Researcher: A loop histidine, flanked by acidic residues, marks this site on an AraC-type arabinose-binding/dimerisation domain-containing protein from Paenibacillaceae. The target sequence is MQTYDLNNHLESAPKHIGALMGFERTKVLQLQLRAGAFVPEHDTDADVLIIVQKGTAVFDFSGKQVELTPQTLLHMPPLEKHSVRALDEDVEMVVIRIER

The starting minibinder, 89 residues long, is FIPFPSLAAAKRFVRRYFRRFLRALRRQNEREMRETISELEDIYLEFVVHWDEQPGLTEEEAQEAFAFFRRALRRMNRLLRRFRRRRRQ

Predicted complex (target, then binder):
């Protein structure tokens, strides 16, 4: 078994995305946004699970806004367009992408 | 991350990866096909996150570049799925 540290990278940049690990059809990434930062609309050809460690993320799905907190799990199917932003606090997320 | 100074530069980069993928497909090298997709997808996501931390692109141009990445990745994934199906028969 192996563990992976969820270090905060926002002291050096307003946004961070980076690989933590991967196996088979699965990749695990960190995504971190300072307050007010955002990631523009995009999609990927994978199932995506998102867990928030700290803060609140607001996802926009073609006008429908969904808030993610540390008590929420989000699943997106392949090709679902979305954007994400941090509001008044920094947000730290783990993103799990699973190829079908 | 990889900065792209223009929409044309981003498109040329994607085309280089697509050609690499097609070569792997002709050689029936599934591992290289998967690696090519994986590398391009990582670069795409980094670009989506960081596009506005570099000069040279308007938001409209960035969105067009994102779309170009997405189309190439979708096409590569479809070809890989077809390749896998034929091998299982």
């Amino acid at each position: 078994m192996q563990t992976y540290d969820l270090n905060n990278h926002l002291e050096s940049a307003p946004k961070h995305i980076g690989a933590l690990m991967g196996f088979e059809r699965t990749k695990v990434l960190q995504l971190q946004l300072r307050a007010g930062a955002f990631v523009p609309e995009h999609d990927t050809d994978a199932d995506v699970l998102i867990i928030v460690q700290k803060g609140t993320a607001v996802f926009d799905f073609s006008g429908k806004q969904v808030e993610l907190t540390p008590q929420t799990l989000l699943h997106m199917p392949p090709l679902e367009k979305h954007s994400v932003r941090a509001l008044d606090e920094d947000v730290e997320m783990v993103v799990i992408r699973i190829e079908r | 991350f990889i900065p792209f100074p223009s929409l044309a530069a981003a498109k040329r980069f994607v085309r280089r990866y697509f050609r690499r993928f097609l070569r792997a497909l002709r050689r029936q090298n599934e591992r290289e096909m998967r690696e090519t997709i994986s590398e391009l997808e990582d670069i795409y996501l980094e670009f989506v996150v960081h596009w506005d931390e570099q000069p040279g692109l308007t938001e409209e141009e960035a969105q067009e570049a994102f779309a170009f990445f997405r189309r190439a990745l979708r096409r590569m994934n479809r070809l890989l799925r077809r390749f896998r199906r034929r091998r299982r028969q």

Modeller: All the structures and binding effects here come from computation, not measurement. The binder's second helix lies across the target's strands and loops, with its third helix alongside.

Researcher: What does the binder mutation Y44F do?

Modeller: Tyr44, in helix 2, hydrogen-bonds to the backbone of target Asp43. Predicted affinity rises, making this the current lead. Phe44 only grazes Asp43, while binder Arg34 gains a salt bridge to target Glu99. Perhaps the hydroxyl's bond does not repay the cost of shedding water.

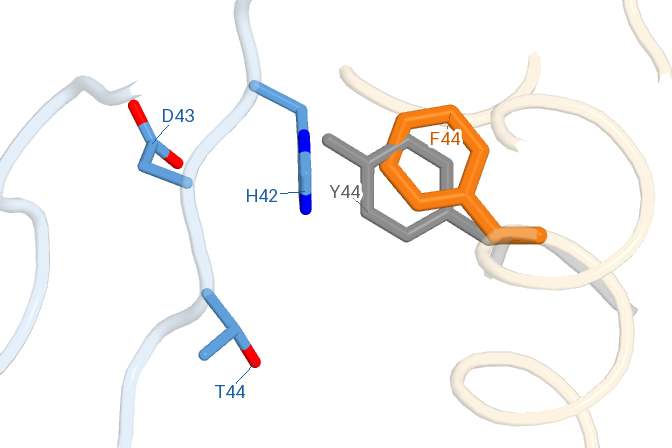
Y44F beside target His42, Asp43 and Thr44, with the old side chain gray, the new orange and target residues blue. In every panel, a dashed line is a polar contact in that particular model; the description keeps to bonds found in a majority of the models.

Researcher: And D42E with the reversal F44Y?

Modeller: Asp42, in helix 2, forms salt bridges with target Lys27 and Arg97; Phe44 skims target Asp43. The pair ranks worse. Tyr44 regains its hydrogen bond, but the longer Glu42 finds no stable partner. Either mutation could contribute.

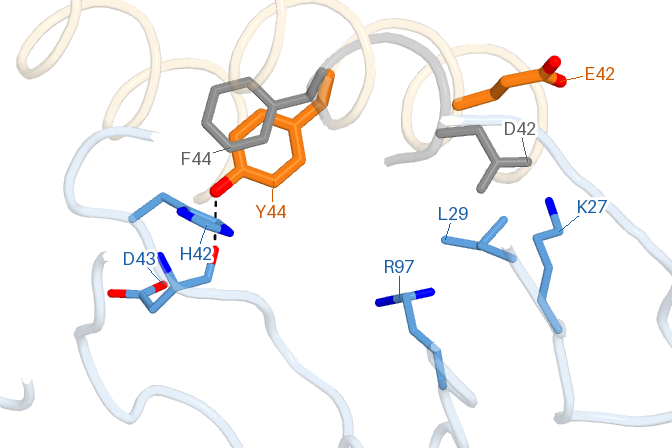
D42E and F44Y with target Lys27, Asp43 and Arg97.

Researcher: What about E41H with N77A?

Modeller: Glu41, in helix 2, hydrogen-bonds to target Thr44 and pairs with Arg97; Asn77, in helix 3, rests against target Asp45. Predicted affinity is lower. His41 hydrogen-bonds to both of glutamate's partners, while Ala77 hardly reaches Asp45. Lost charge or lost packing may explain it.

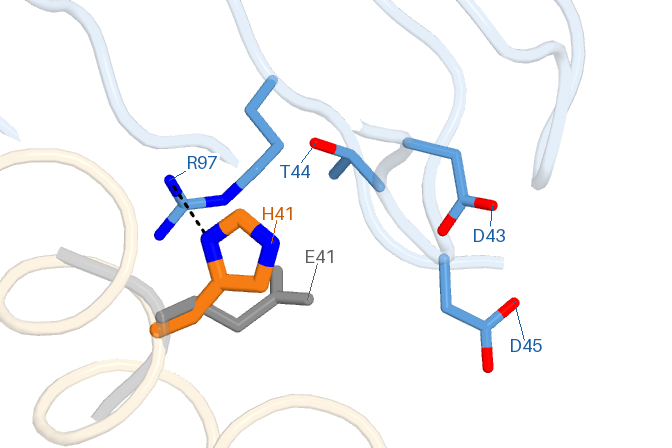
E41H near target Thr44 and Arg97.

Researcher: How does E46V fare?

Modeller: Glu46, in helix 2, lies against target Ile17. Predicted binding is essentially unchanged, so the current lead stays. Valine keeps that contact, suggesting it needs no charge.

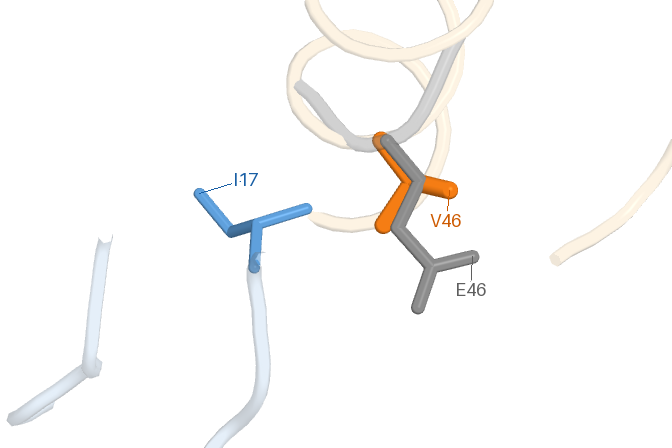
E46V beside target Ile17.

Researcher: And D42A with E53F?

Modeller: Asp42 bridges target Lys27 and Arg97, while loop residue Glu53 brushes target Pro14 and Lys15. Predicted affinity falls. Ala42 scarcely reaches Lys27 and Phe53 has no lasting contact, so the missing salt bridges are a plausible cause.

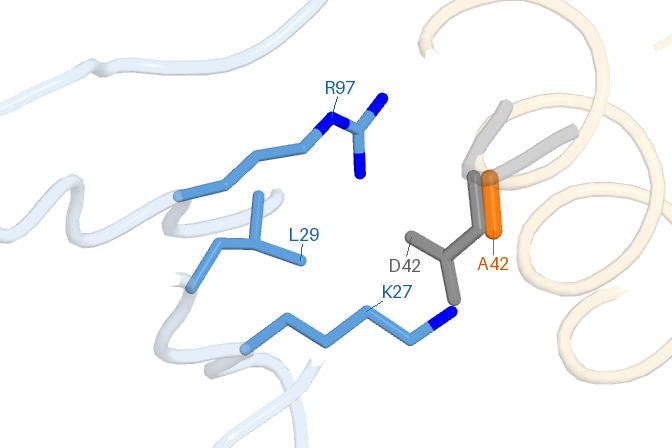
D42A with target Lys27, Leu29 and Arg97.

Researcher: What happens with V48A and D52R?

Modeller: Val48, in helix 2, sits against target Pro40 and His42; loop residue Asp52 pairs with target Lys15. Predicted binding is greatly reduced. Ala48 only skims the surface, and Arg52 lies against target Phe38 instead. Lost packing and charge reversal may both matter.

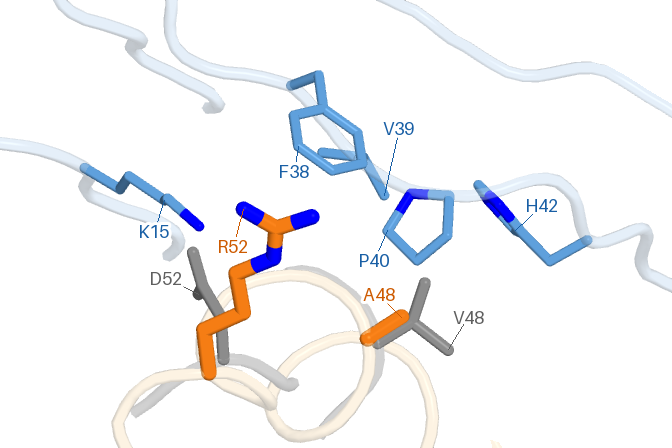
V48A and D52R with target Lys15, Phe38, Pro40 and His42.

Researcher: And R84Y?

Modeller: Arg84, in helix 3, hydrogen-bonds to the backbone of target Arg100. The trial ranks about the same and is not kept. Tyr84 merely brushes target Arg25, so that bond seems dispensable.

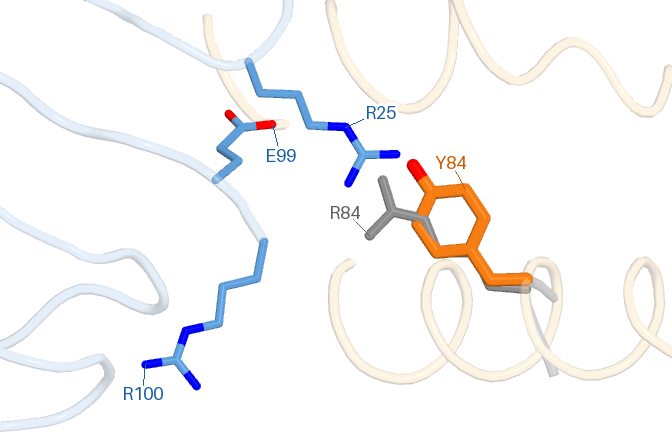
R84Y near target Arg25, Glu99 and Arg100.

Researcher: What of L45F with R74D?

Modeller: Leu45, in helix 2, nestles against target Ile17 and His42; Arg74, in helix 3, pairs with target Asp43. Together the mutations are expected to reduce affinity. Phe45 shifts to target His42, Thr44 and Arg97, and Asp74 loses contact. The ring may fit poorly, or the new acid may be unwelcome near an acidic loop.

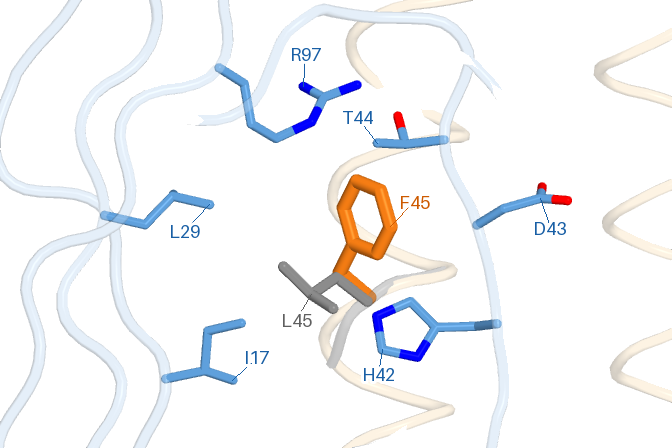
L45F among target Ile17, His42, Thr44 and Arg97.

Researcher: And V49I?

Modeller: Val49, in helix 2, touches target Lys15, Ile17, Leu31 and Val39, with a backbone hydrogen bond to Lys15. Predicted affinity is lower. Isoleucine keeps all these contacts, so they do not explain the drop. Its extra bulk may nudge the helix, since two hydrogen bonds disappear elsewhere.

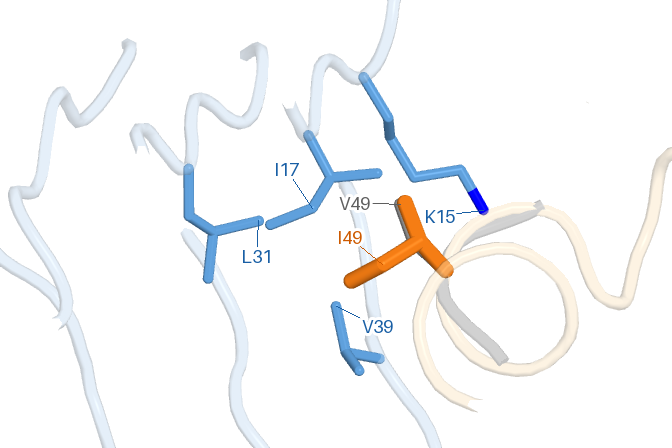
V49I among target Lys15, Ile17, Leu31 and Val39.

Researcher: How about D52L with R84S?

Modeller: Asp52 pairs with target Lys15, and Arg84 bonds to target Arg100's backbone. Predicted binding is about unchanged, and the current lead stands. Leu52 leans on target Phe38, while Ser84 has no stable partner. New nonpolar contact may offset the lost salt bridge.

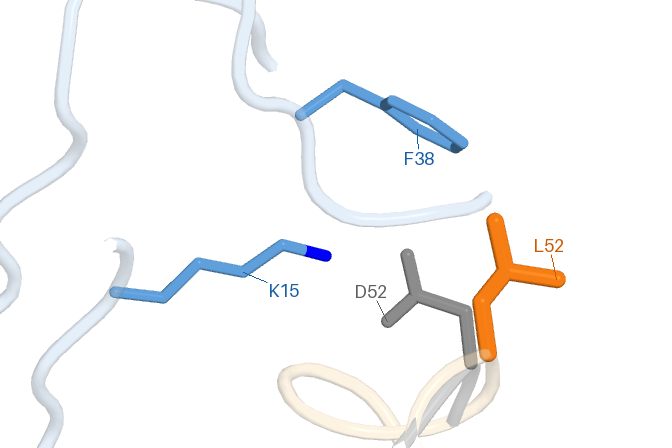
D52L with target Lys15 and Phe38.

Researcher: What does L45N do?

Modeller: Leu45 contacts target Ile17 and His42. Predicted affinity falls sharply. Asn45 only grazes target Ile17 and Leu29, and binder Asp42 loses its bridge to target Arg97. A shorter, polar side chain probably covers this greasy patch poorly.

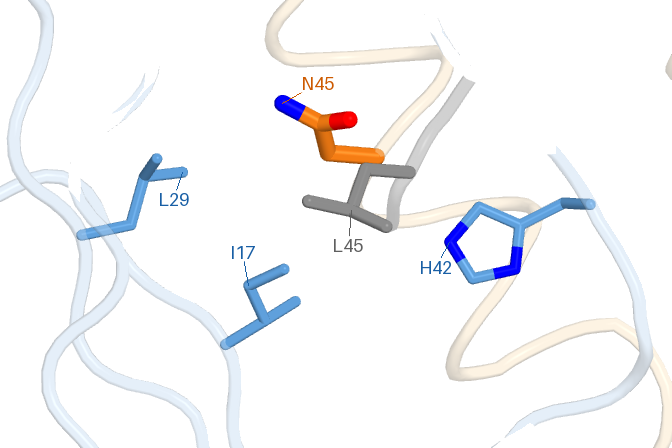
L45N near target Ile17, Leu29 and His42.

Researcher: And D42P with H50F?

Modeller: Asp42 pairs with target Lys27 and Arg97; His50, ending helix 2, rests on target Lys15. This trial ranks far worse. Phe50 keeps that contact, but Pro42 loses both bridges. Proline may also distort the helix, though its effect is not isolated.

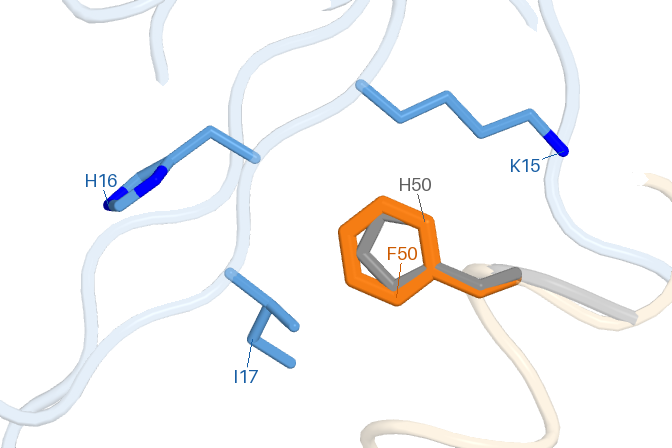
H50F beside target Lys15, His16 and Ile17.

Researcher: What about V48F?

Modeller: Val48 meets target Pro40 and His42. Predicted affinity is much lower. Phe48 touches both and adds target Val39 and Glu41, but the ring probably crowds a space suited to valine. More contacts need not mean a better fit.

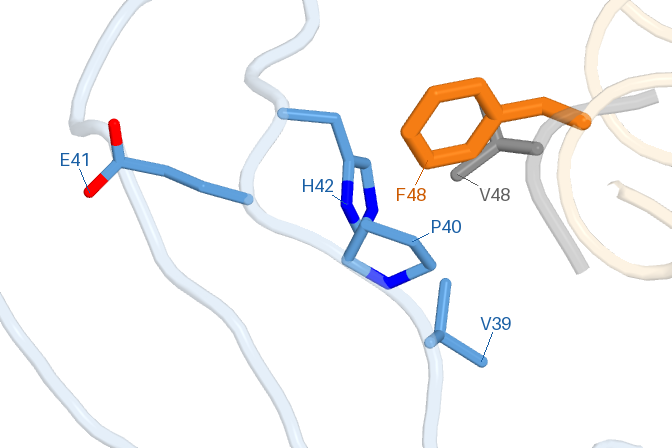
V48F with target Val39, Pro40, Glu41 and His42.

Researcher: And E46I?

Modeller: Glu46 touches target Ile17. Predicted affinity holds roughly level, and glutamate stays. Isoleucine preserves the contact, as valine does, suggesting extra hydrophobicity buys little here.

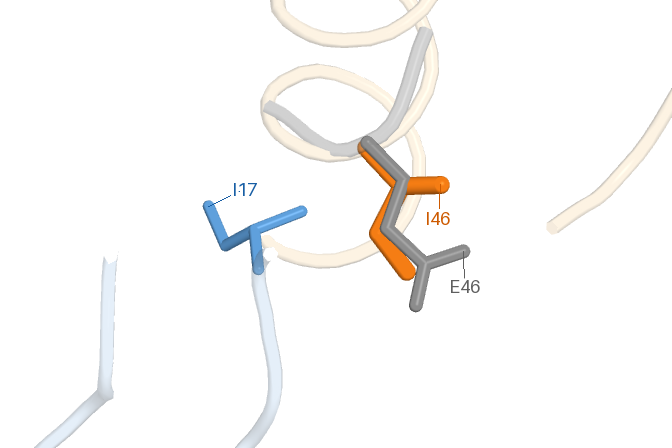
E46I beside target Ile17.

Researcher: How do E46D and D52Q fare?

Modeller: Glu46 lies on target Ile17, and Asp52 pairs with target Lys15. Predicted binding is reduced. Asp46 hardly reaches Ile17; Gln52 hydrogen-bonds to Lys15 and touches target Phe38. Since the trial with Leu52 tolerates losing that charge, shortening residue 46 may be the larger problem.

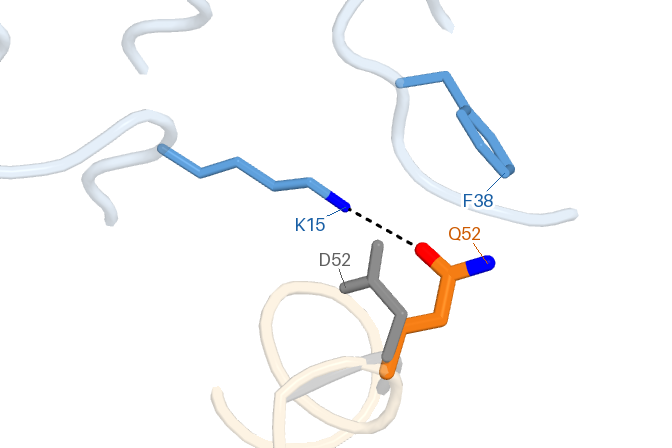
D52Q with target Lys15 and Phe38.

Researcher: What about P3L with R81Y?

Modeller: Pro3, in a loop, has no regular target contact; Arg81, in helix 3, pairs with target Asp45. Predicted affinity is higher, and both mutations join the current lead. Neither new residue holds onto the target, but binder Arg70 now pairs with Asp45. The benefit may be indirect; the contacts do not settle it.

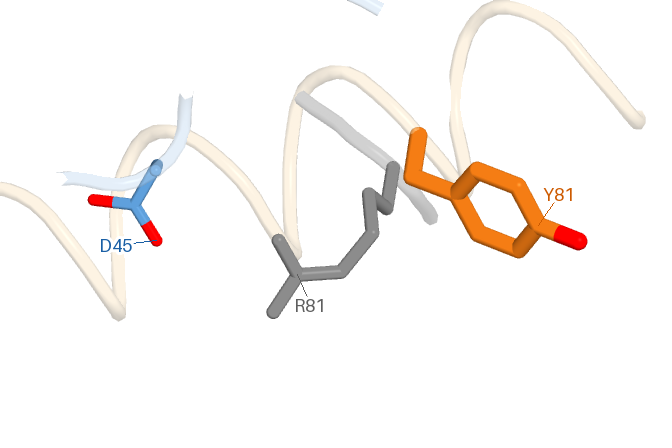
R81Y near target Asp45.

Researcher: And W51F with A62V?

Modeller: Loop residue Trp51 rests on target Pro40, while Ala62, in helix 3, makes no lasting target contact. Predicted binding is improved, so both are kept. Phe51 touches target Phe38 as well as Pro40, and Val62 stays off the interface. The smaller ring may sit better, or valine may steady the binder's fold.

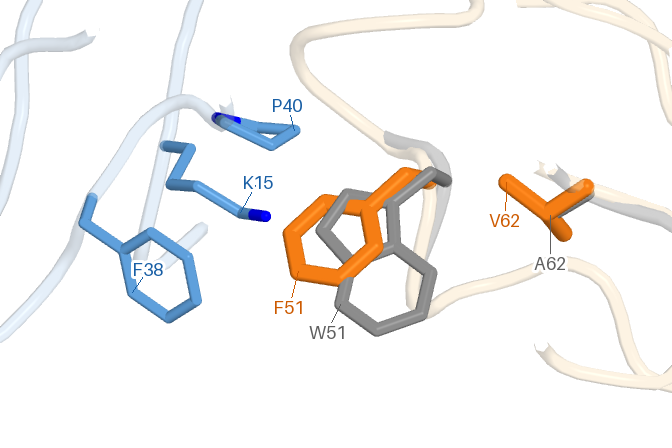
W51F and A62V with target Lys15, Phe38 and Pro40.

Researcher: Which design ranks best overall?

Modeller: The one carrying P3L, Y44F, W51F, A62V and R81Y, which ranks far better than the start and has a confidently predicted interface: FILFPSLAAAKRFVRRYFRRFLRALRRQNEREMRETISELEDIFLEFVVHFDEQPGLTEEEVQEAFAFFRRALRRMNRLLYRFRRRRRQ

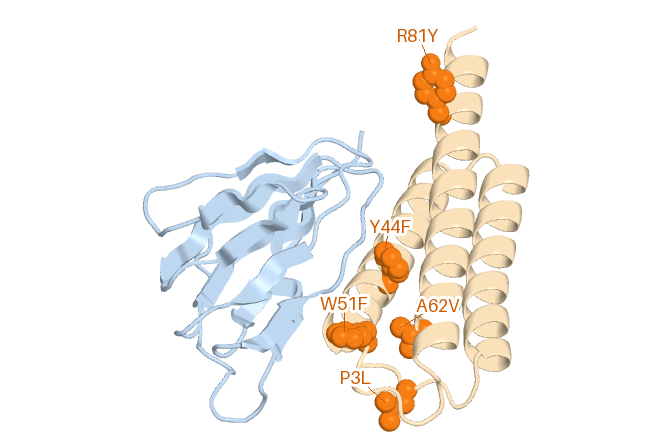
The final complex, with the target pale blue, the binder pale orange and mutated side chains as orange spheres.

Researcher: So what does this target want from a binder?

Modeller: The predictions favor closely sized nonpolar side chains along helix 2: Leu45 against target Ile17, Val48 against target Pro40 and His42, and Val49 among target Ile17, Leu31 and Val39. They prefer phenylalanine to tyrosine at binder position 44, while Phe51 and Tyr81 have support only alongside other mutations.

Around that core, they appear to favor complementary charges, with Asp42 facing target Lys27 and Arg97, and Arg70 facing target Asp43 and Asp45, though neither is tested alone. Binder position 84 is tolerant, and 46 accepts glutamate, valine or isoleucine. The clearest things to avoid are asparagine at 45 and extra bulk at 48 or 49. Paired mutations also caution against shrinking Val48 or replacing Asp42, especially with proline.